Biochemist: Which surface of the target, a bacterial thioesterase, does this 74-residue minibinder cover?

The target sequence is: MAALLQEERRYDVVPPQVLASMSGLAFMQAMLDGKLPAPPITRTMNFLITKVEKGYARAEAIPSFDFYNPIGSVHGGYAATLLDTVLGCSVHTTLEQGQGYTTLEFKVSLVKAITKDTGPIQAEGRVMTAGRRVATAEAHLRDASGRLLAHGTTTCLVFDLPTGSAPGKG

The starting binder is: SIIAEYSRRLRRMNADPDVDTDPAHGLAIRLALELIAHGNDDDALWDIAARGVQRYQLHQMYGPEEAERLMRQF

A model of the two together, with the target as the first chain:
């Protein structure tokens, strides 16, 4: 959190050439280090990707009234967004240079309501399988005391990115 | 079979230079999920699914003309 107050953060989409030029872990670490732009969704929904390792990603947020449903708790879609982020990012960290990925499906289970009084929350995603074509991951969202708030899983397709050295295909 | 139907449709879409990549992307996801569910390891079928996804992503980032130029690298 303190490191995130140092400078105004850039938000943008990264070109495929940059994605193709580095491993997934190096890419994700460069983003956390401020060398590449942060994902625009993190500004809009006020959360941060705070740690990555091979097969792992963590995001953190402080829930606010701005994300409430009309009934009186944080919208389930907010929890789903945090989980989807760490699920996808954990898979991203396992990719070799020249690979990309996309989510085929993900599932979220909401366990406990989140309110403005919940305090800091943390999502952690971990890859379960990383095959040639398919990767799967699981994630959990917890409060500061470790109480489970939500959890989820993802199934992702892994595929090759254009490298400039591959001959044209039909 | 459902795999045969999806792959035939997607192959046609992948070959069409004027295709709407939104429905092709959706079909590519469905084909990939069917290949997973059936344990199908056919490289040609997986390539058909991957092309639909790759093409969609490049269209979103570069627009149709540049995306199609880049797709020829695959």
């Amino acid at each position: 959190m303190a490191a995130l107050l140092q400078e105004e953060r850039r938000y943008d989409v990264v070109p495929p050439q940059v994605l193709a030029s580095m491993s997934g872990l190096a890419f994700m670490q460069a983003m956390l280090d401020g060398k590449l732009p942060a994902p625009p969704i993190t500004r809009t929904m006020n959360f941060l990707i705070t740690k990555v390792e091979k097969g792992y990603a963590r995001a953190e947020a402080i829930p606010s009234f701005d994300f409430y449903n009309p009934i009186g708790s944080v919208h389930g879609g907010y929890a789903a967004t945090l989980l989807d982020t760490v699920l996808g990012c954990s898979v991203h960290t396992t990719l070799e240079q020249g690979q990309g990925y996309t989510t085929l499906e993900f599932k979220v289970s909401l366990v406990k309501a989140i309110t403005k009084d919940t305090g800091p929350i943390q999502a952690e995603g971990r890859v379960m399988t990383a095959g040639r074509r398919v990767a799967t991951a699981e994630a959990h969202l917890r409060d500061a005391s470790g109480r489970l708030l939500a959890h989820g899983t993802t199934t992702c397709l892994v595929f090759d990115l254009p490298t400039g050295s591959a001959p044209g295909k039909g | 079979s459902i795999i045969a139907e999806y792959s035939r449709r997607l192959r046609r879409m992948n070959a069409d230079p004027d295709v709407d990549t939104d429905p092709a992307h959706g079909l590519a996801i469905r084909l990939a999920l069917e290949l997973i569910a059936h344990g199908n390891d056919d490289d040609a079928l997986w390539d058909i699914a991957a092309r639909g996804v790759q093409r969609y992503q490049l269209h979103q980032m570069y627009g149709p003309e540049e995306a199609e130029r880049l797709m020829r690298q695959f």

Structural biologist: Its second and third helices lie across a set of target strands bearing Thr102, Leu104, Val134, Leu157 and Phe159. This largely hydrophobic patch has the target's Arg132 and Arg133 at one edge and its Pro16, Leu161 and Pro162 at another. All the structures and outcomes we discuss are computed predictions, untested by experiment.

Biochemist: Does Gln54Arg, in the binder's third helix, weaken binding?

Structural biologist: No, it is predicted to strengthen binding greatly, and it is carried forward. Both glutamine and arginine rest against the target's Phe159 and hydrogen-bond to the backbone of its Asp160. Arginine's long stem and hydrogen-donating tip suit that double role, but the unchanged contacts don't explain the gain.

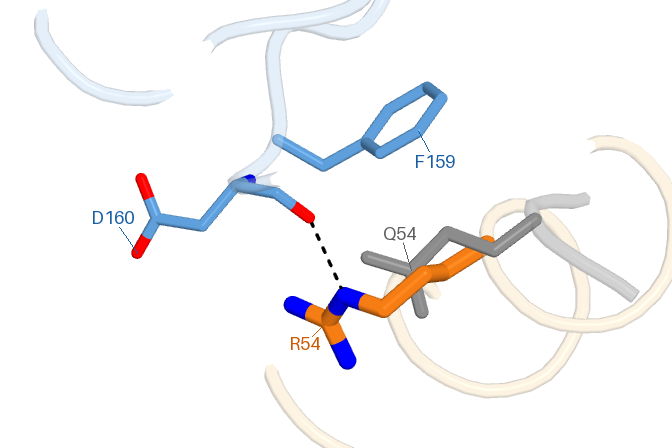
Gln54Arg beside target Phe159 and Asp160, with the old side chain gray, the new one orange and target residues blue. In every panel, a dashed line is a polar contact in that particular model; the text goes by what most predictions agree on, which may be fewer bonds.

Biochemist: Is the Arg54Lys/Leu70Lys variant worth pursuing for binding?

Structural biologist: No, it is predicted to bind far worse than the best design so far. Lysine keeps arginine's contacts at position 54. In the fourth helix, however, Lys70 only grazes target Pro162, where leucine packs, and binder Phe74 loses contact with target Asp160. Lost packing may be responsible, though neither swap is isolated.

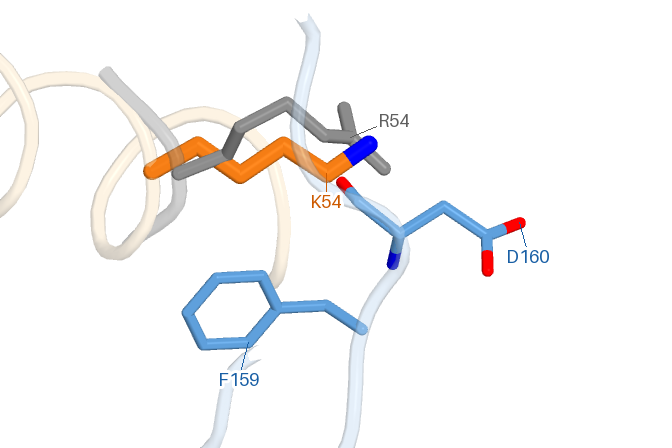
Arg54Lys beside target Phe159 and Asp160.

Biochemist: How does His25Tyr/Ile29Val, in the second helix, change affinity for the target?

Structural biologist: It probably lowers it sharply, according to the prediction. Before the swaps, the binder's His25 just brushes target Thr102 and its Ile29 sits against target Leu104. The variant cannot be placed reliably on the target, so there are no new contacts to explain the loss.

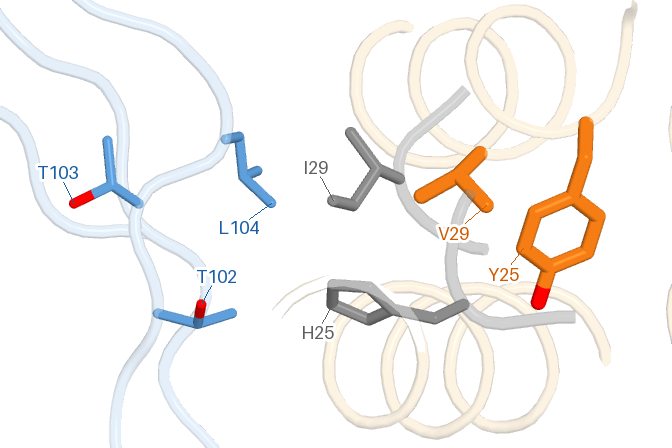
His25Tyr/Ile29Val with target Thr102, Thr103 and Leu104.

Biochemist: Does Asp22Gly/Ile29Val improve binding, or is it a liability?

Structural biologist: It improves predicted binding, and both swaps join the best design so far. Binder position 22, also in the second helix, makes no lasting target contact either way, while the smaller Val29 still reaches target Leu104. Elsewhere, binder Gln73 gains packing against target Pro162 and a hydrogen bond to the backbone of target Thr163. Neither swap can take sole credit, but valine's acceptance here suggests that His25Tyr is the trouble in the previous pair.

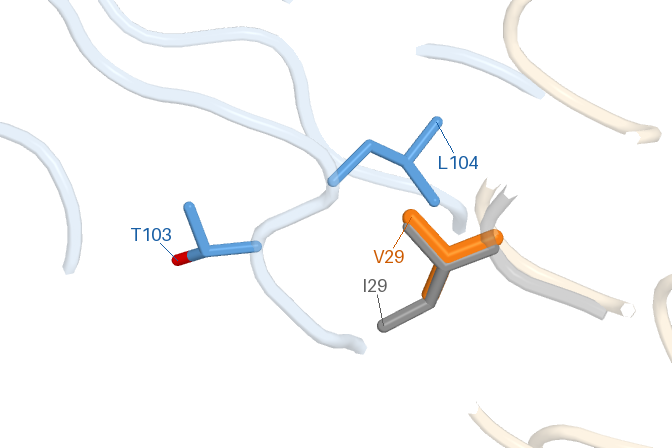
Ile29Val beside target Thr103 and Leu104.

Biochemist: My colleague thinks Ala32Met/Met61Phe binds more poorly than the best design so far. Is that true?

Structural biologist: Yes, it is expected to bind much more poorly. The binder's Ala32, in the second helix, meets target Leu104, and its Met61, in the third, meets target Pro16. With both enlarged, no dependable binding arrangement emerges. Crowding is plausible, but I can't say at which site.

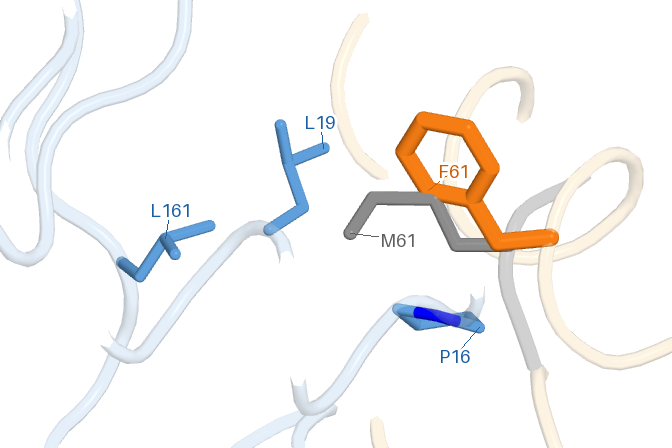
Met61Phe with target Pro16, Leu19 and Leu161.

Biochemist: Does Ile36Gln/Asp41His weaken binding?

Structural biologist: Yes, in the prediction it does. Ile36, in the binder's second helix, packs against target Val134, whereas glutamine only skims that residue and target Thr136. In the following binder loop, histidine loses Asp41's faint contact with target Arg133. Binder Asp47 gains a salt bridge to that arginine, but I suspect this cannot offset the lost hydrophobic packing.

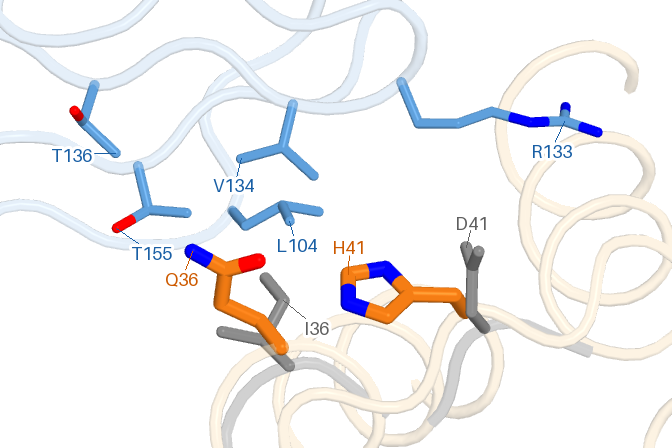
Ile36Gln/Asp41His with target Arg133, Val134 and Thr136.

Biochemist: Is Arg54Trp/Gln57Tyr, in the third helix, worth pursuing?

Structural biologist: No, its modelled binding is far worse. Tryptophan spreads over the target's Pro16, Phe159, Leu161 and Pro162 but gives up the bond to the Asp160 backbone. Binder Gln57 touches target Phe159 and hydrogen-bonds to the backbone of target Tyr101; tyrosine trades both for a bond to target Thr102. The binder's Leu70 and Gln73 also lose their contacts. The added aromatic surface seems a poor exchange for all that.

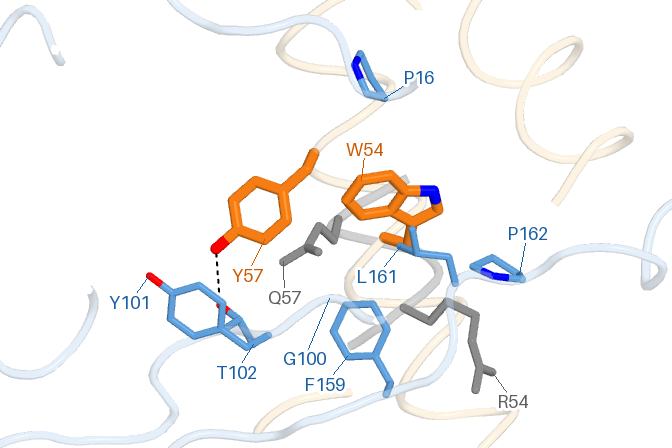
Arg54Trp/Gln57Tyr with target Pro16, Tyr101, Thr102, Phe159, Leu161 and Pro162.

Biochemist: What does Ala32Thr/Leu70Ile do to affinity?

Structural biologist: It is expected to lower it greatly. In the best design so far, Ala32 lies against target Leu104 and Leu70 against target Pro162, but the variant's placement is too uncertain to read. Both new side chains branch close to the backbone, which helices tend to disfavor, so either could disturb the fit.

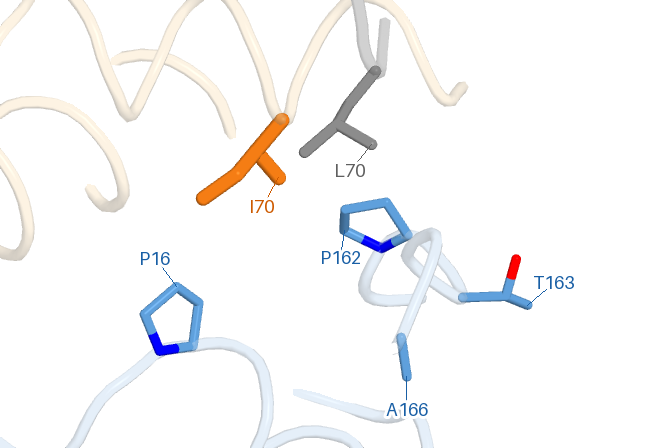
Leu70Ile with target Pro16, Pro162 and Thr163.

Biochemist: Is Arg54Tyr on its own an improvement or a liability?

Structural biologist: It's a large predicted liability. Tyrosine keeps the contact with target Phe159 and adds the target's Leu161 and Pro162, but loses the bond to its Asp160 backbone. Meanwhile binder Gln57 comes off Phe159, and binder Leu58 and Leu70 come off Pro162. I infer that a ring here displaces its neighbors as well as costing a hydrogen bond.

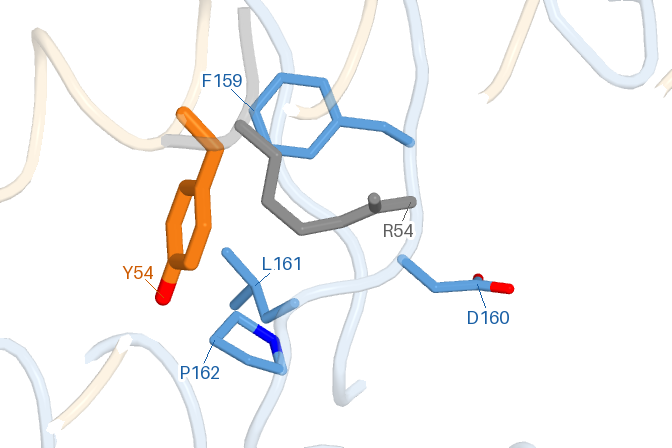
Arg54Tyr with target Phe159, Asp160, Leu161 and Pro162.

Biochemist: My colleague expects Ile36Asn/Arg54Phe to bind less well than the best design so far. What is your opinion?

Structural biologist: The prediction agrees, by a wide margin. Binder Asn36 still meets target Val134, but the binder shifts on the target. Phenylalanine behaves like tyrosine, reaching the target's Leu161 and Pro162 while the Asp160 bond and the same neighboring contacts disappear. That resemblance points to the ring, although Ile36Asn may contribute.

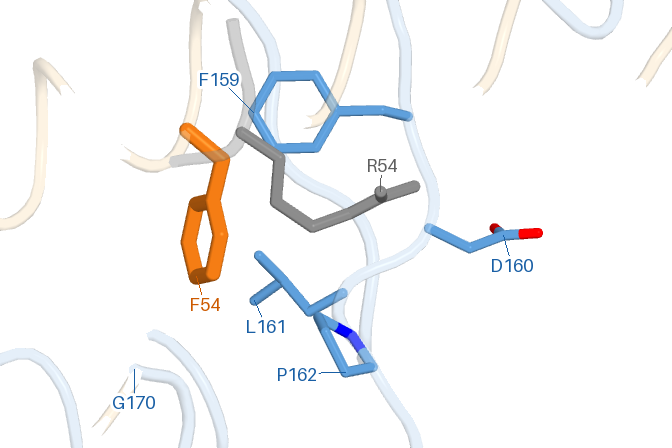
Arg54Phe with target Phe159, Asp160, Leu161 and Pro162.

Biochemist: Does Val53Leu weaken binding?

Structural biologist: Yes, computed binding is much weaker. From the binder's third helix, valine touches the target's Thr102, Leu157 and Phe159. Leucine keeps Leu157 and reaches target Leu104, but leaves the other two. Since both side chains are hydrophobic, the likely problem is too little room for the longer one.

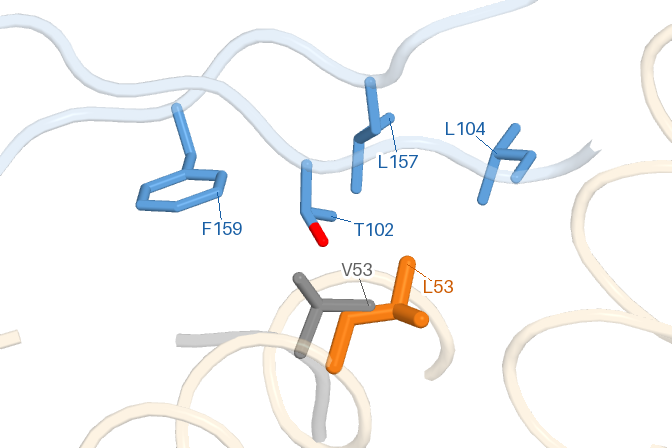
Val53Leu with target Thr102, Leu104, Leu157 and Phe159.

Biochemist: Is the Gln57Glu/Tyr62Val variant worth pursuing?

Structural biologist: No, it is predicted to bind far worse, and it finds no trustworthy position on the target. Glutamate lacks the amide hydrogens that binder Gln57 can offer the target's Tyr101 backbone. Further along the third helix, valine has less reach than Tyr62, which leans on target Pro16. Either change could matter, but that is reasoning from chemistry alone.

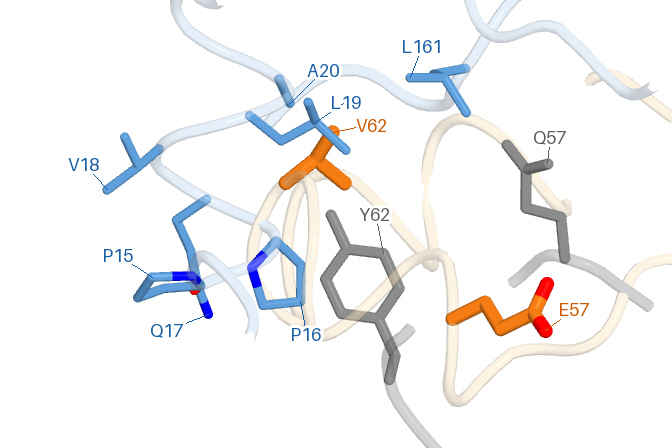
Gln57Glu/Tyr62Val, laid onto the earlier design's pose, with target Pro16, Gln17, Leu19 and Leu161.

Biochemist: How does Ile36Val/Trp46Tyr change affinity?

Structural biologist: Modelled affinity falls steeply. Binder Val36 retains target Val134 and adds target Thr155. In the binder's third helix, Tyr46 covers the target's Arg133, Val134 and Leu157, as tryptophan does, and binder Asp47 gains a salt bridge to Arg133. These contacts don't account for the drop; perhaps two smaller side chains fill the space around Val134 less snugly.

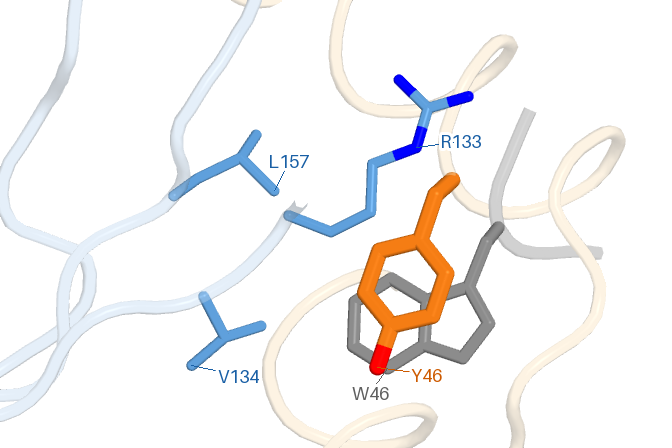
Trp46Tyr with target Arg133, Val134 and Leu157.

Biochemist: Does Asp43Tyr help binding, or is it a liability?

Structural biologist: It's a liability in the prediction. Asp43, early in the binder's third helix, forms salt bridges with the target's Arg132 and Arg133. The uncharged tyrosine loses both and hardly reaches Arg133. As this is a lone swap, it suggests that a negative charge is useful opposite that loop.

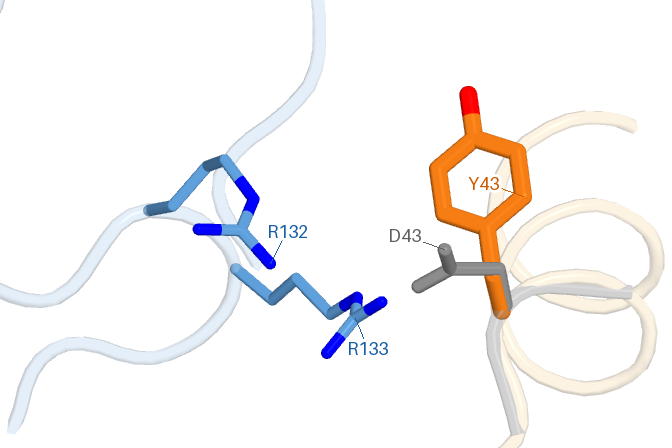
Asp43Tyr beside target Arg132 and Arg133.

Biochemist: Is my colleague correct that Gln57Met/Phe74Met binds more poorly than the best design so far?

Structural biologist: Yes, predicted binding is weaker. Binder Met57 stays against target Phe159 but cannot replace glutamine's bond to the target's Tyr101 backbone. At the binder's tail, Met74 keeps phenylalanine's contacts with target Asp160, Leu161 and Pro162, while its neighbor Gln73 lets go of target Pro162 and Thr163. The missing hydrogen bonds may explain it, though the swaps can't be separated.

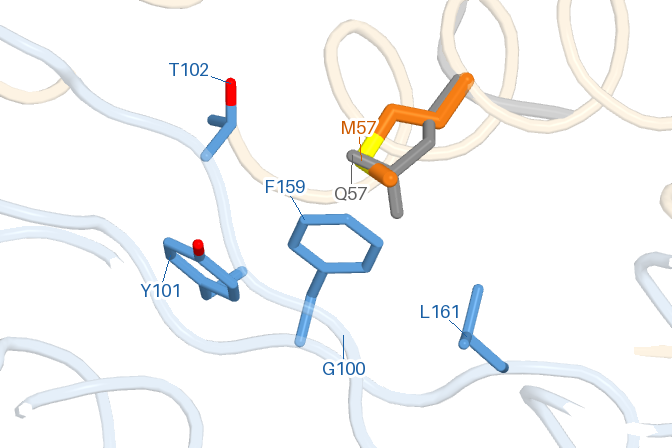
Gln57Met with target Tyr101, Thr102 and Phe159.

Biochemist: Does Val53Ala/Ala67Gly weaken binding?

Structural biologist: No, it is predicted to strengthen it, and both swaps are kept. Of valine's three target partners, Ala53 retains only Phe159, while position 67, in the binder's fourth helix, has no stable target contact before or after. Binder His25 gains a hydrogen bond to target Thr102 and binder Leu58 reaches target Leu161, although binder Gln73 loses its bond to target Thr163. A smaller residue at 53 may let the helices settle better, which fits the leucine result, but Ala67Gly could also contribute.

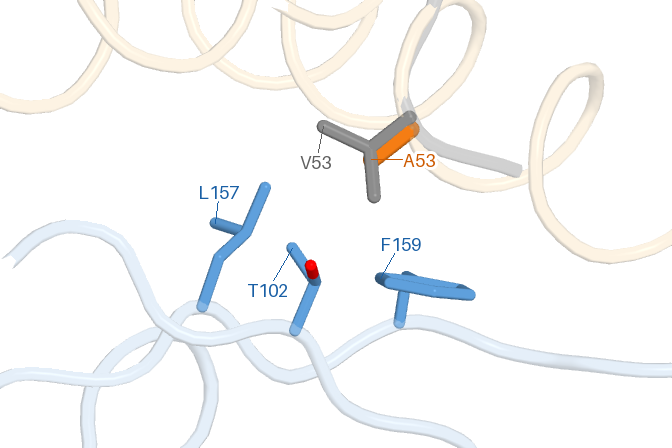
Val53Ala with target Thr102, Leu157 and Phe159.

Biochemist: Which design comes out best overall?

Structural biologist: The one carrying Asp22Gly/Ile29Val/Val53Ala/Gln54Arg/Ala67Gly. It is predicted to bind far better than the start, and its interface is modelled with confidence.

Its sequence is: SIIAEYSRRLRRMNADPDVDTGPAHGLAVRLALELIAHGNDDDALWDIAARGARRYQLHQMYGPEEGERLMRQF

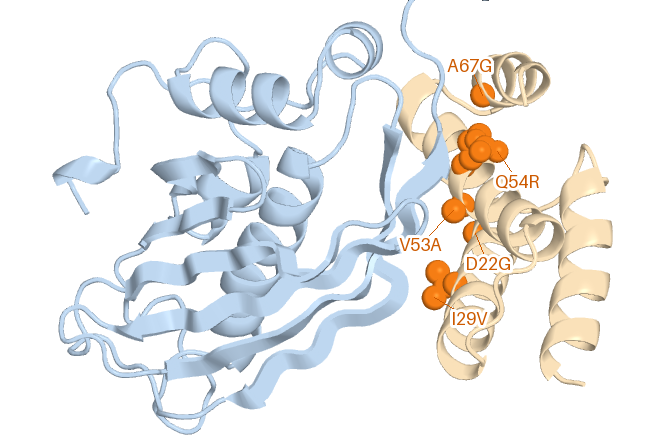
The whole final complex, with the target pale blue, the binder pale orange and side chains that differ from the start as orange spheres.

Biochemist: So what does this target want from a binder?

Structural biologist: The predictions favor closely fitted hydrophobic side chains over the strands. The binder's Val29, Ala32 and Leu33 cover target Leu104, its Ile36 and large Trp46 cover target Val134, and a small residue at 53 faces target Phe159. At the edge, binder Met61 and Tyr62 meet target Pro16, while binder Leu58, Leu70 and Phe74 gather around target Pro162.

They also favor specific polar partners. Arginine at binder position 54 is the clearest single gain, and it and Gln57 each combine packing against target Phe159 with a hydrogen bond to the target's backbone. Binder Asp43 pairs with the target's two loop arginines, and binder His25 bonds to target Thr102.

In the binder, the predictions argue against aromatic rings at 54, leucine at 53 and giving up the charge at 43. More tentatively, because the evidence comes from paired swaps, they discourage extra bulk at 25 or 32, polar residues at 36, a smaller ring at 46, and replacing Gln57 or Leu70.